Nanobody Substitutions Against a Peptidyl-Prolyl Isomerase: A Worked Series

The target is a peptidyl-prolyl cis-trans isomerase.

Target sequence: MSQVKENNTVKVNYTGKLSDGQIFDSSEGREPLEFTLGQGQLIPGFEKGVLDMKLNEKKTITIPKEEAYGEIHEQLKQEVNKADLPQDMKPEVGMGLVSKSPEGQERNLRVIEVKEDSIVVDGNHPLAGKDLIFDLEVVEIKDAEVAK

Starting nanobody: QVQLVESGGGLVQAGDSLRLSCAASGRGFSTQSMGWFRQALGKEREFVAVIFSIGGYTYYTDSVKGRFTISRDNAKNTVYLQMNSLKPEDTAVYYCARFRDLRNFPLYDESAYDYWGQGTQVTVSS

In silico complex, binder last:
Amino acid sequence: MSQVKENNTVKVNYTGKLSDGQIFDSSEGREPLEFTLGQGQLIPGFEKGVLDMKLNEKKTITIPKEEAYGEIHEQLKQEVNKADLPQDMKPEVGMGLVSKSPEGQERNLRVIEVKEDSIVVDGNHPLAGKDLIFDLEVVEIKDAEVAK
Amino acid sequence: QVQLVESGGGLVQAGDSLRLSCAASGRGFSTQSMGWFRQALGKEREFVAVIFSIGGYTYYTDSVKGRFTISRDNAKNTVYLQMNSLKPEDTAVYYCARFRDLRNFPLYDESAYDYWGQGTQVTVSS
């Protein structure tokens, strides 16, 4: 029977959950997710979980954080002086920021602590440090662009 | 098929407030993270804000934090952008977009968003 292989283009229905059952993303109410395996388009654990699935197969996988959004990196947490913030800003825990580093790189930051004269921001992905659970269903497999 | 329809734009004076709405069609809105981008005349489209389906986490670009609030109403399949203390530099077309976490792009990158509305114009006069 046809199975998903590297370089196939597939359409997949999915529901992504945290270990407590909270859903963080789902194809419900949308078209199935279309992607080509082996091109790094998605998180590695998702691509690996779809590999070798058969058409119309349903499967539940657990993607370890190393194959998803990785470990929490403490060096991406930084303390920022409130004097360096825009004057209109009232920082709150959970508030997200997109900012430029001194080197000119844009960064995604989230306020995780508010202190008297400073805040602590976190540049980790919101799902960093989390194992992810996916319910998967392969609904289409296309072979047409596979190299010889 | 998902459709995103922005509304609530218009002409306002500096210091005014405006609330943008983005109505999403289809099922599954409550599990979808949604964002706002804007494009000023002659500039690249830039990230404004995103609200995650998980935990209600929000992120904002530096120039709007403290003035803009993104929120959602899952019963109405709608995401909002409350814009307070508007400035002339906030003048832009504002776009609603659907974030796709699995795409492995930063949340401020357009490539992380898989569907876009048509946009609504906001003009802030001095």

The structures are modelled, and every verdict on binding rests on a score computed from a predicted interface, not on a measurement.

1. The first mutant, Q32R/L102W, is less likely to bind than the starting nanobody, by the model, so the start remains the baseline. Residues are counted straight along each chain. Position 32 lies in CDR1, where a neutral polar side chain becomes a positively charged one; position 102 lies in CDR3, where a greasy leucine becomes a much larger aromatic. The model cannot place either version on the target with confidence, so there are no reliable contacts to explain the drop, and the two substitutions cannot be told apart.

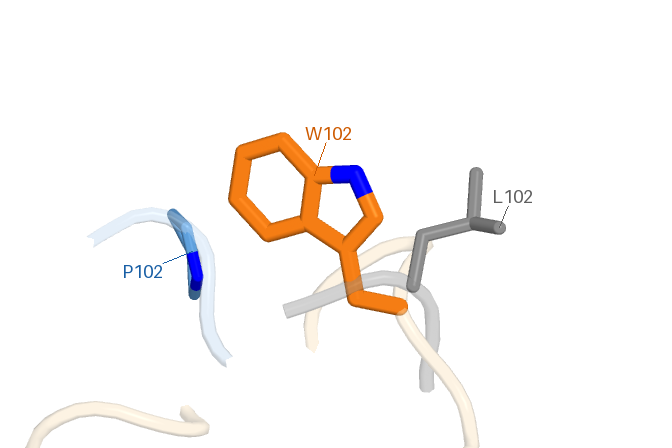
Close-up of L102W, with the old binder laid onto the new pose: old side chain gray, new one orange, and target residue P102 blue. The close-ups each come from a single predicted structure, whose polar contacts are dashed; the text goes by what most predictions agree on, which may be fewer bonds.

2. Mutant F99L/D114G is also less likely to bind, by the model, and the baseline is unchanged. Both positions are in CDR3. F99L exchanges an aromatic ring for a smaller aliphatic side chain, while D114G removes a negative charge and leaves no side chain at all. The placement is uncertain before and after, so the result cannot be traced to a contact or to one of the two substitutions.

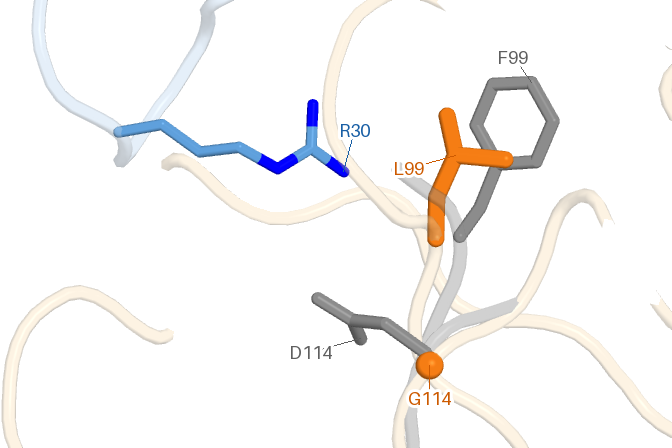
Close-up of F99L and D114G, with the old binder laid onto the new pose and target residue R30 drawn.

3. Mutant G26Y/I54N scores below the baseline and is predicted less likely to bind; it is not carried forward. G26Y puts a bulky aromatic in CDR1 where there was no side chain, and I54N turns a greasy CDR2 residue into a polar one. Again neither pose is dependable. The chemistry of both positions changes sharply, but which change matters, and through which target residue, stays open.

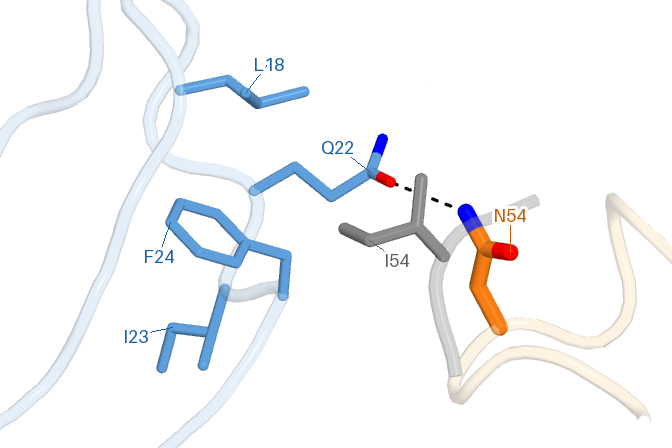
Close-up of I54N, with target residues L18, Q22, I23 and F24 drawn.

4. Mutant Y59S/R100W is less likely to bind, by the model, and the starting nanobody is still the baseline. In CDR2, Y59S trades a large aromatic for a small polar side chain; in CDR3, R100W trades a positive charge for a neutral, bulky aromatic. One substitution gives up surface and the other gives up charge. Without a trustworthy pose on either side of the comparison, the contacts cannot say which loss counts.

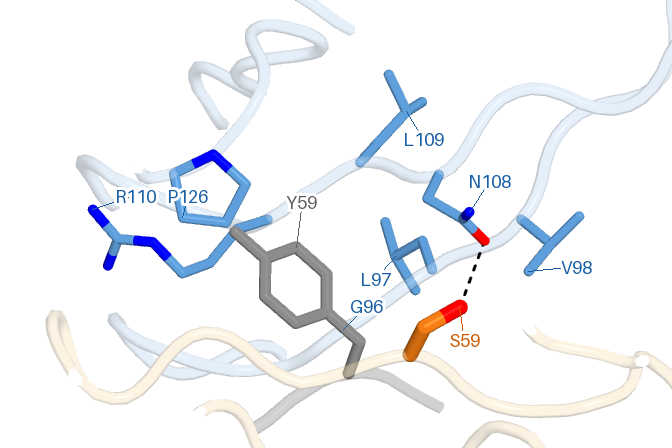
Close-up of Y59S, with target residues G96, L97, V98, N108, L109, R110 and P126 drawn.

5. Mutant S53A/N104Y is another that the model rates less likely to bind, and the baseline stands. S53A, in CDR2, removes a hydroxyl and with it the side chain's ability to hydrogen-bond. N104Y, in CDR3, replaces a compact polar residue with a large aromatic. The model settles on no reliable placement for either version, so the cause is unresolved.

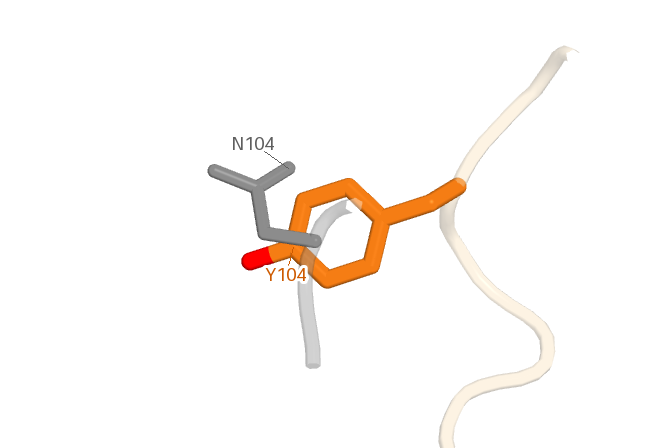
Close-up of N104Y, with the old binder laid onto the new pose and no target residue close enough to be drawn.

6. Mutant Y57I/L107F is far more likely to bind, by the model, and becomes the new baseline. The comparison starts from a binder with no dependable pose and ends with one whose contacts can be read. In CDR2, I57 makes only slight contact with the target's R110 and P126. In CDR3, F107 lies against the target's V98 and N108. A plausible inference is that the aromatic ring of F107 offers more greasy surface to V98 than leucine did, but the substitutions were made together and neither can claim the gain.

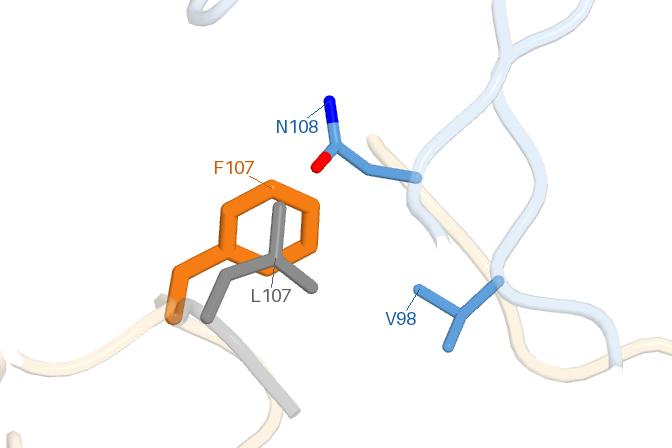
Close-up of L107F, with target residues V98 and N108 drawn.

7. Mutant G55D, a single substitution in CDR2, is far less likely to bind, by the model, so the baseline holding I57 and F107 is kept. In that baseline G55 only grazes the target's Q22. With D55 in place, the model no longer finds a pose it trusts. So slight a contact does not explain so large a fall; what can be said is that a charged side chain where there was none is poorly tolerated in this prediction.

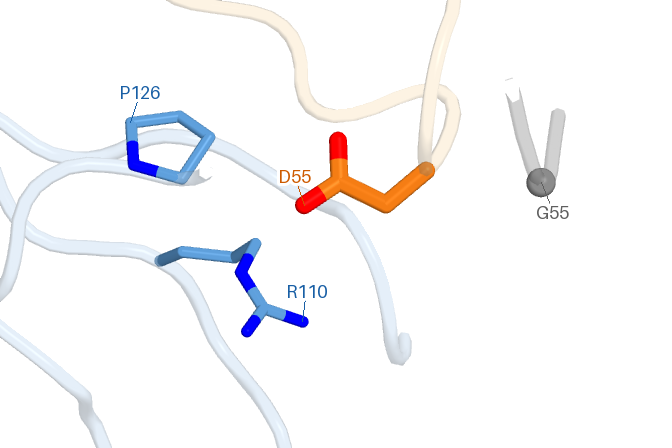
Close-up of G55D, with target residues R110 and P126 drawn.

8. Mutant D101P/D109S is more likely to bind, by the model, and is the new baseline. Both positions are in CDR3. D101 sits against the target's F24 and D25, and its backbone hydrogen-bonds to D25 and Y69. P101 keeps the packing and the bond to Y69 but loses the one to D25. Position 109 has no steady contact with the target in either version. One likely reason for the gain is that the binder no longer sets a negative charge beside the target's own negative D25, though the pairing leaves D109S a possible contributor.

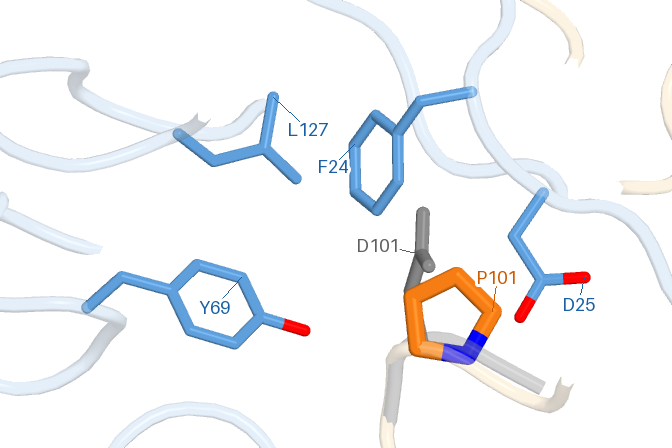
Close-up of D101P, with target residues F24, D25, Y69 and L127 drawn.

9. Mutant T58N/L102Y is less likely to bind than the baseline, by the model, and is set aside. In CDR2, T58 lightly touches the target's G94 and G96, and N58 touches only G96. In CDR3, L102 packs against Y14, I43, F46 and F134 of the target; Y102 packs against Y14, L33 and L42 instead, while keeping its backbone-to-backbone bond with I43. The binder's D114 also loses a salt bridge with the target's R30, though T31 and Q32 gain hydrogen bonds to D25 and S26. The larger, more polar tyrosine probably suits this greasy pocket less well than leucine, but T58N may share the blame.

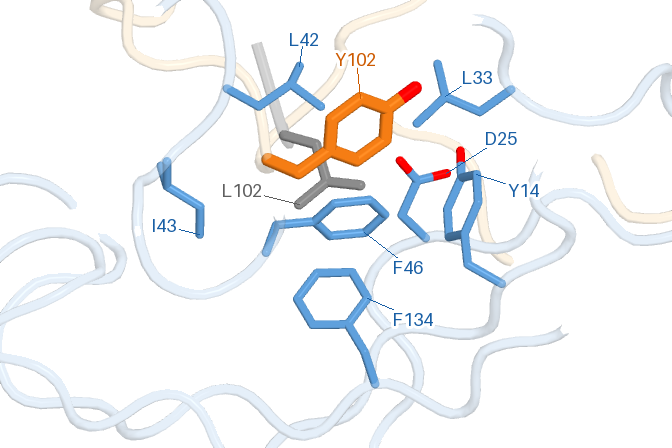
Close-up of L102Y, with target residues Y14, D25, L33, L42, I43, F46 and F134 drawn.

10. Mutant L102I, a single substitution, is more likely to bind, by the model, and becomes the baseline. I102 keeps everything L102 had: packing on the target's Y14, I43, F46 and F134, and the backbone-to-backbone bond with I43. Its backbone adds a hydrogen bond to D25. Nearby, the binder's R100 forms a salt bridge with D25, and I54 packs on Q22. The inference is that a greasy side chain of about the same size still fits the pocket, while the neighboring contacts improve.

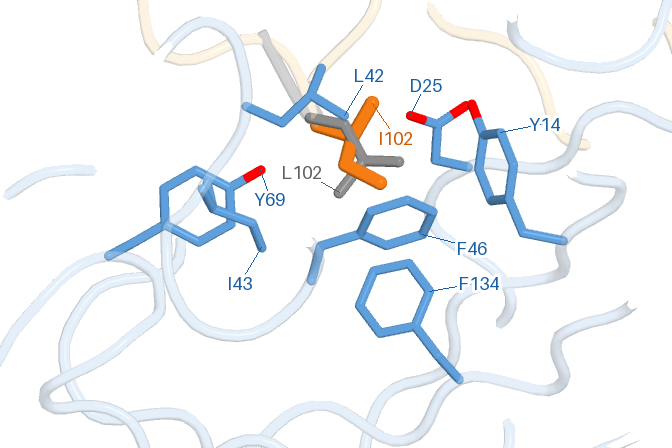
Close-up of L102I, with target residues Y14, D25, L42, I43, F46, Y69 and F134 drawn.

11. Mutant G55D/F105Y is less likely to bind, by the model, and the baseline keeps G55 and F105. D55, like G55, makes only a glancing contact with the target's Q22. In CDR3, F105 brushes Q41, and Y105 has no steady contact. The backbone of T58 even gains a hydrogen bond to R110. These small shifts do not account for the result, and the pair cannot be separated here.

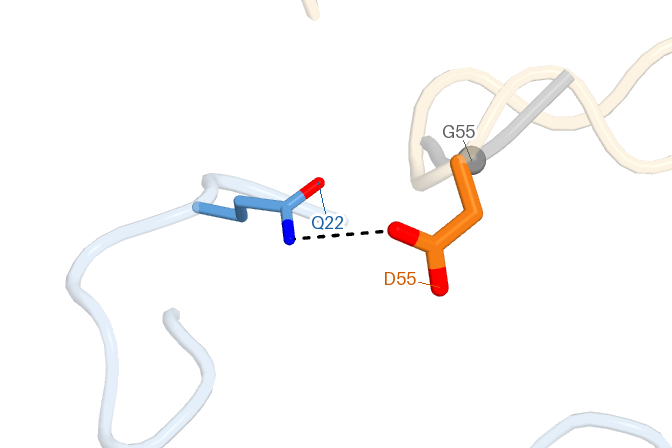
Close-up of G55D, with target residue Q22 drawn.

12. Mutant P101D/I102F is far less likely to bind, by the model, and the baseline stands. D101 leaves F24 and D25 of the target, and packs on L33 instead. F102 keeps the packing of I102 and adds L33, and its backbone now bonds to Y69 as well as D25. The losses lie around it: R100 gives up its salt bridge with D25, N104 its packing on L42, and F107 its packing on P126. The larger ring may disturb its neighbors even while filling the pocket, but P101D could equally be responsible.

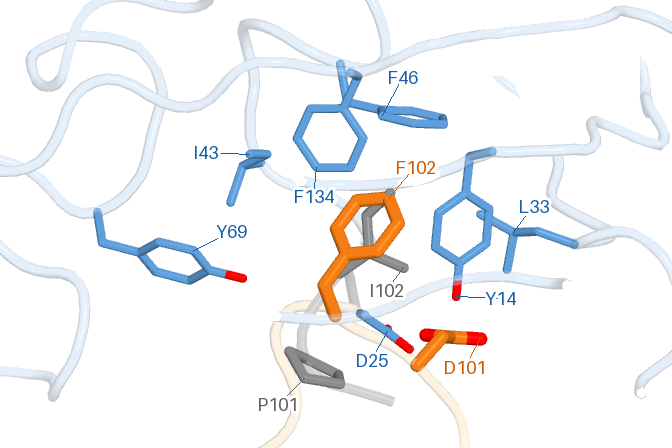
Close-up of I102F and P101D, with target residues Y14, D25, L33, I43, F46, Y69 and F134 drawn.

13. Mutant Y59F/Y108T is about as likely to bind as the baseline, by the model, and so does not replace it. In CDR2, F59 keeps the packing of Y59 on the target's G96, V98, N108, R110 and P126, losing only L97. In CDR3, Y108 packs on V98, E106 and R107 and bonds to the backbone of E106; T108 drops R107 but still hydrogen-bonds to E106. The likely reading is that the ring at 59 matters more than its hydroxyl, with the caveat that two effects could cancel.

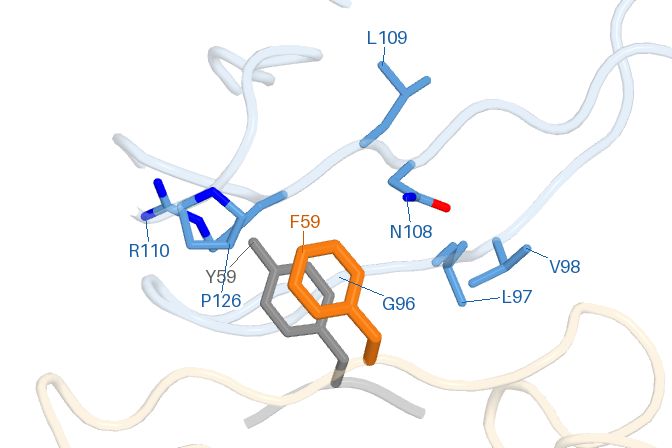
Close-up of Y59F, with target residues G96, L97, V98, N108, L109, R110 and P126 drawn.

14. Mutant G55L/I57F is far less likely to bind, by the model, and the baseline is retained. Both positions are in CDR2. L55 trades a light touch on the target's Q22 for one on P126, and F57 packs on R110 as well as P126. Yet S53 loses its hydrogen bond to the backbone of I23, and Y59 loses its packing on L97 and V98. Two larger side chains so close together may crowd the loop and cost it better contacts; which one does so is not isolated.

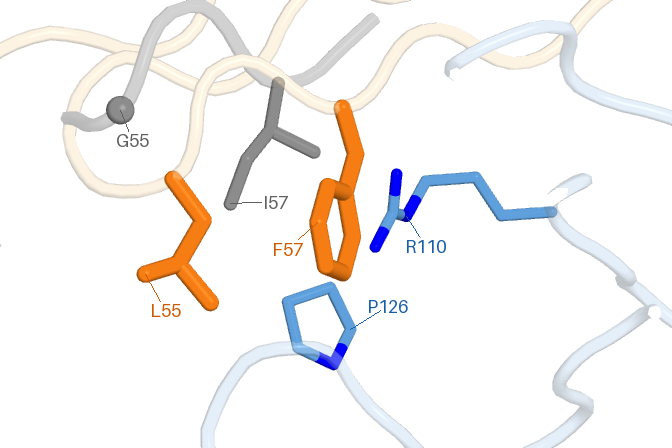
Close-up of I57F and G55L, with target residues R110 and P126 drawn.

15. Mutant P101D/S111K is less likely to bind, by the model, and is not adopted. D101 still packs on the target's F24 and D25, and its backbone bonds to both D25 and Y69, but its negative charge now lies close to that of D25. R100 loses its salt bridge with D25, S53 its bond to I23, and I57 its packing on P126. Like charges side by side are a reasonable explanation. K111 has no steady contact with the target, though its part cannot be excluded.

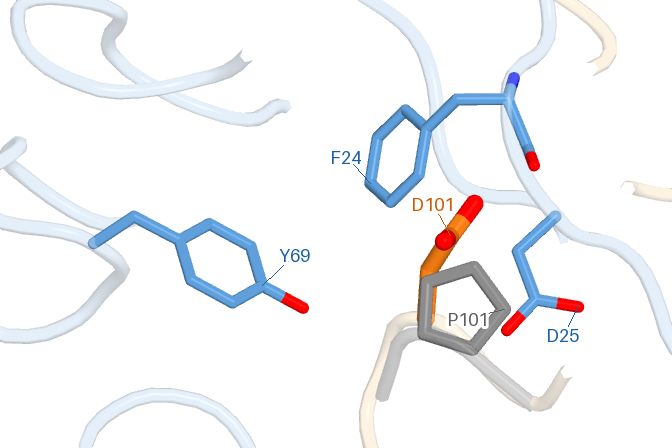
Close-up of P101D, with target residues F24, D25 and Y69 drawn.

The best design overall is therefore the baseline set by L102I, which carries Y57I, L107F, D101P, D109S and L102I. By the model it is far more likely to bind than the starting nanobody, with a predicted interface of moderate confidence.

Final nanobody: QVQLVESGGGLVQAGDSLRLSCAASGRGFSTQSMGWFRQALGKEREFVAVIFSIGGITYYTDSVKGRFTISRDNAKNTVYLQMNSLKPEDTAVYYCARFRPIRNFPFYSESAYDYWGQGTQVTVSS

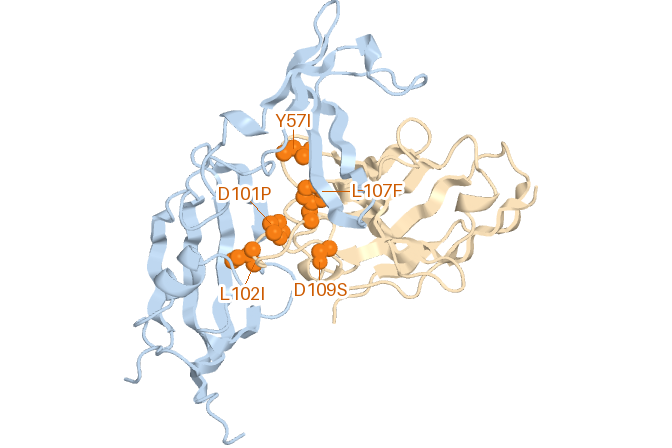
The whole final complex, with the target pale blue, the binder pale orange, and the side chains that differ from the start shown as orange spheres.

What does this target want from a binder? The predictions favor a CDR3 that fills the greasy pocket formed by the target's Y14, I43, F46 and F134. Position 102 does this, and a medium-sized aliphatic side chain suits it: isoleucine improves on leucine when tested alone, while tryptophan, tyrosine and phenylalanine all fare worse, each alongside another substitution. Beside it, proline at 101 is favored over aspartate in three comparisons, all of them paired, which fits a wish to keep negative charge away from D25. A positive charge at 100 is worth keeping, since R100 can pair with D25, although it also sits near the target's positive R30.

A second patch, around V98, N108 and P126, takes aromatic side chains at 59 and 107. At 59, phenylalanine seems to serve as well as tyrosine, while serine appears in a weaker pair. Phenylalanine at 107 arrived with isoleucine at 57, so their shares of that large gain are unknown. Position 108 seems more forgiving.

In CDR2, the predictions favor a greasy residue at 54, against L18, Q22 and F24, and a small hydrogen-bonding one at 53, which reaches the backbone of I23 and F24. Position 55 is best left as glycine: aspartate alone is predicted to do great harm, and leucine appears in a pair that fares as badly. An acid at 114 is also favored, as a partner for R30.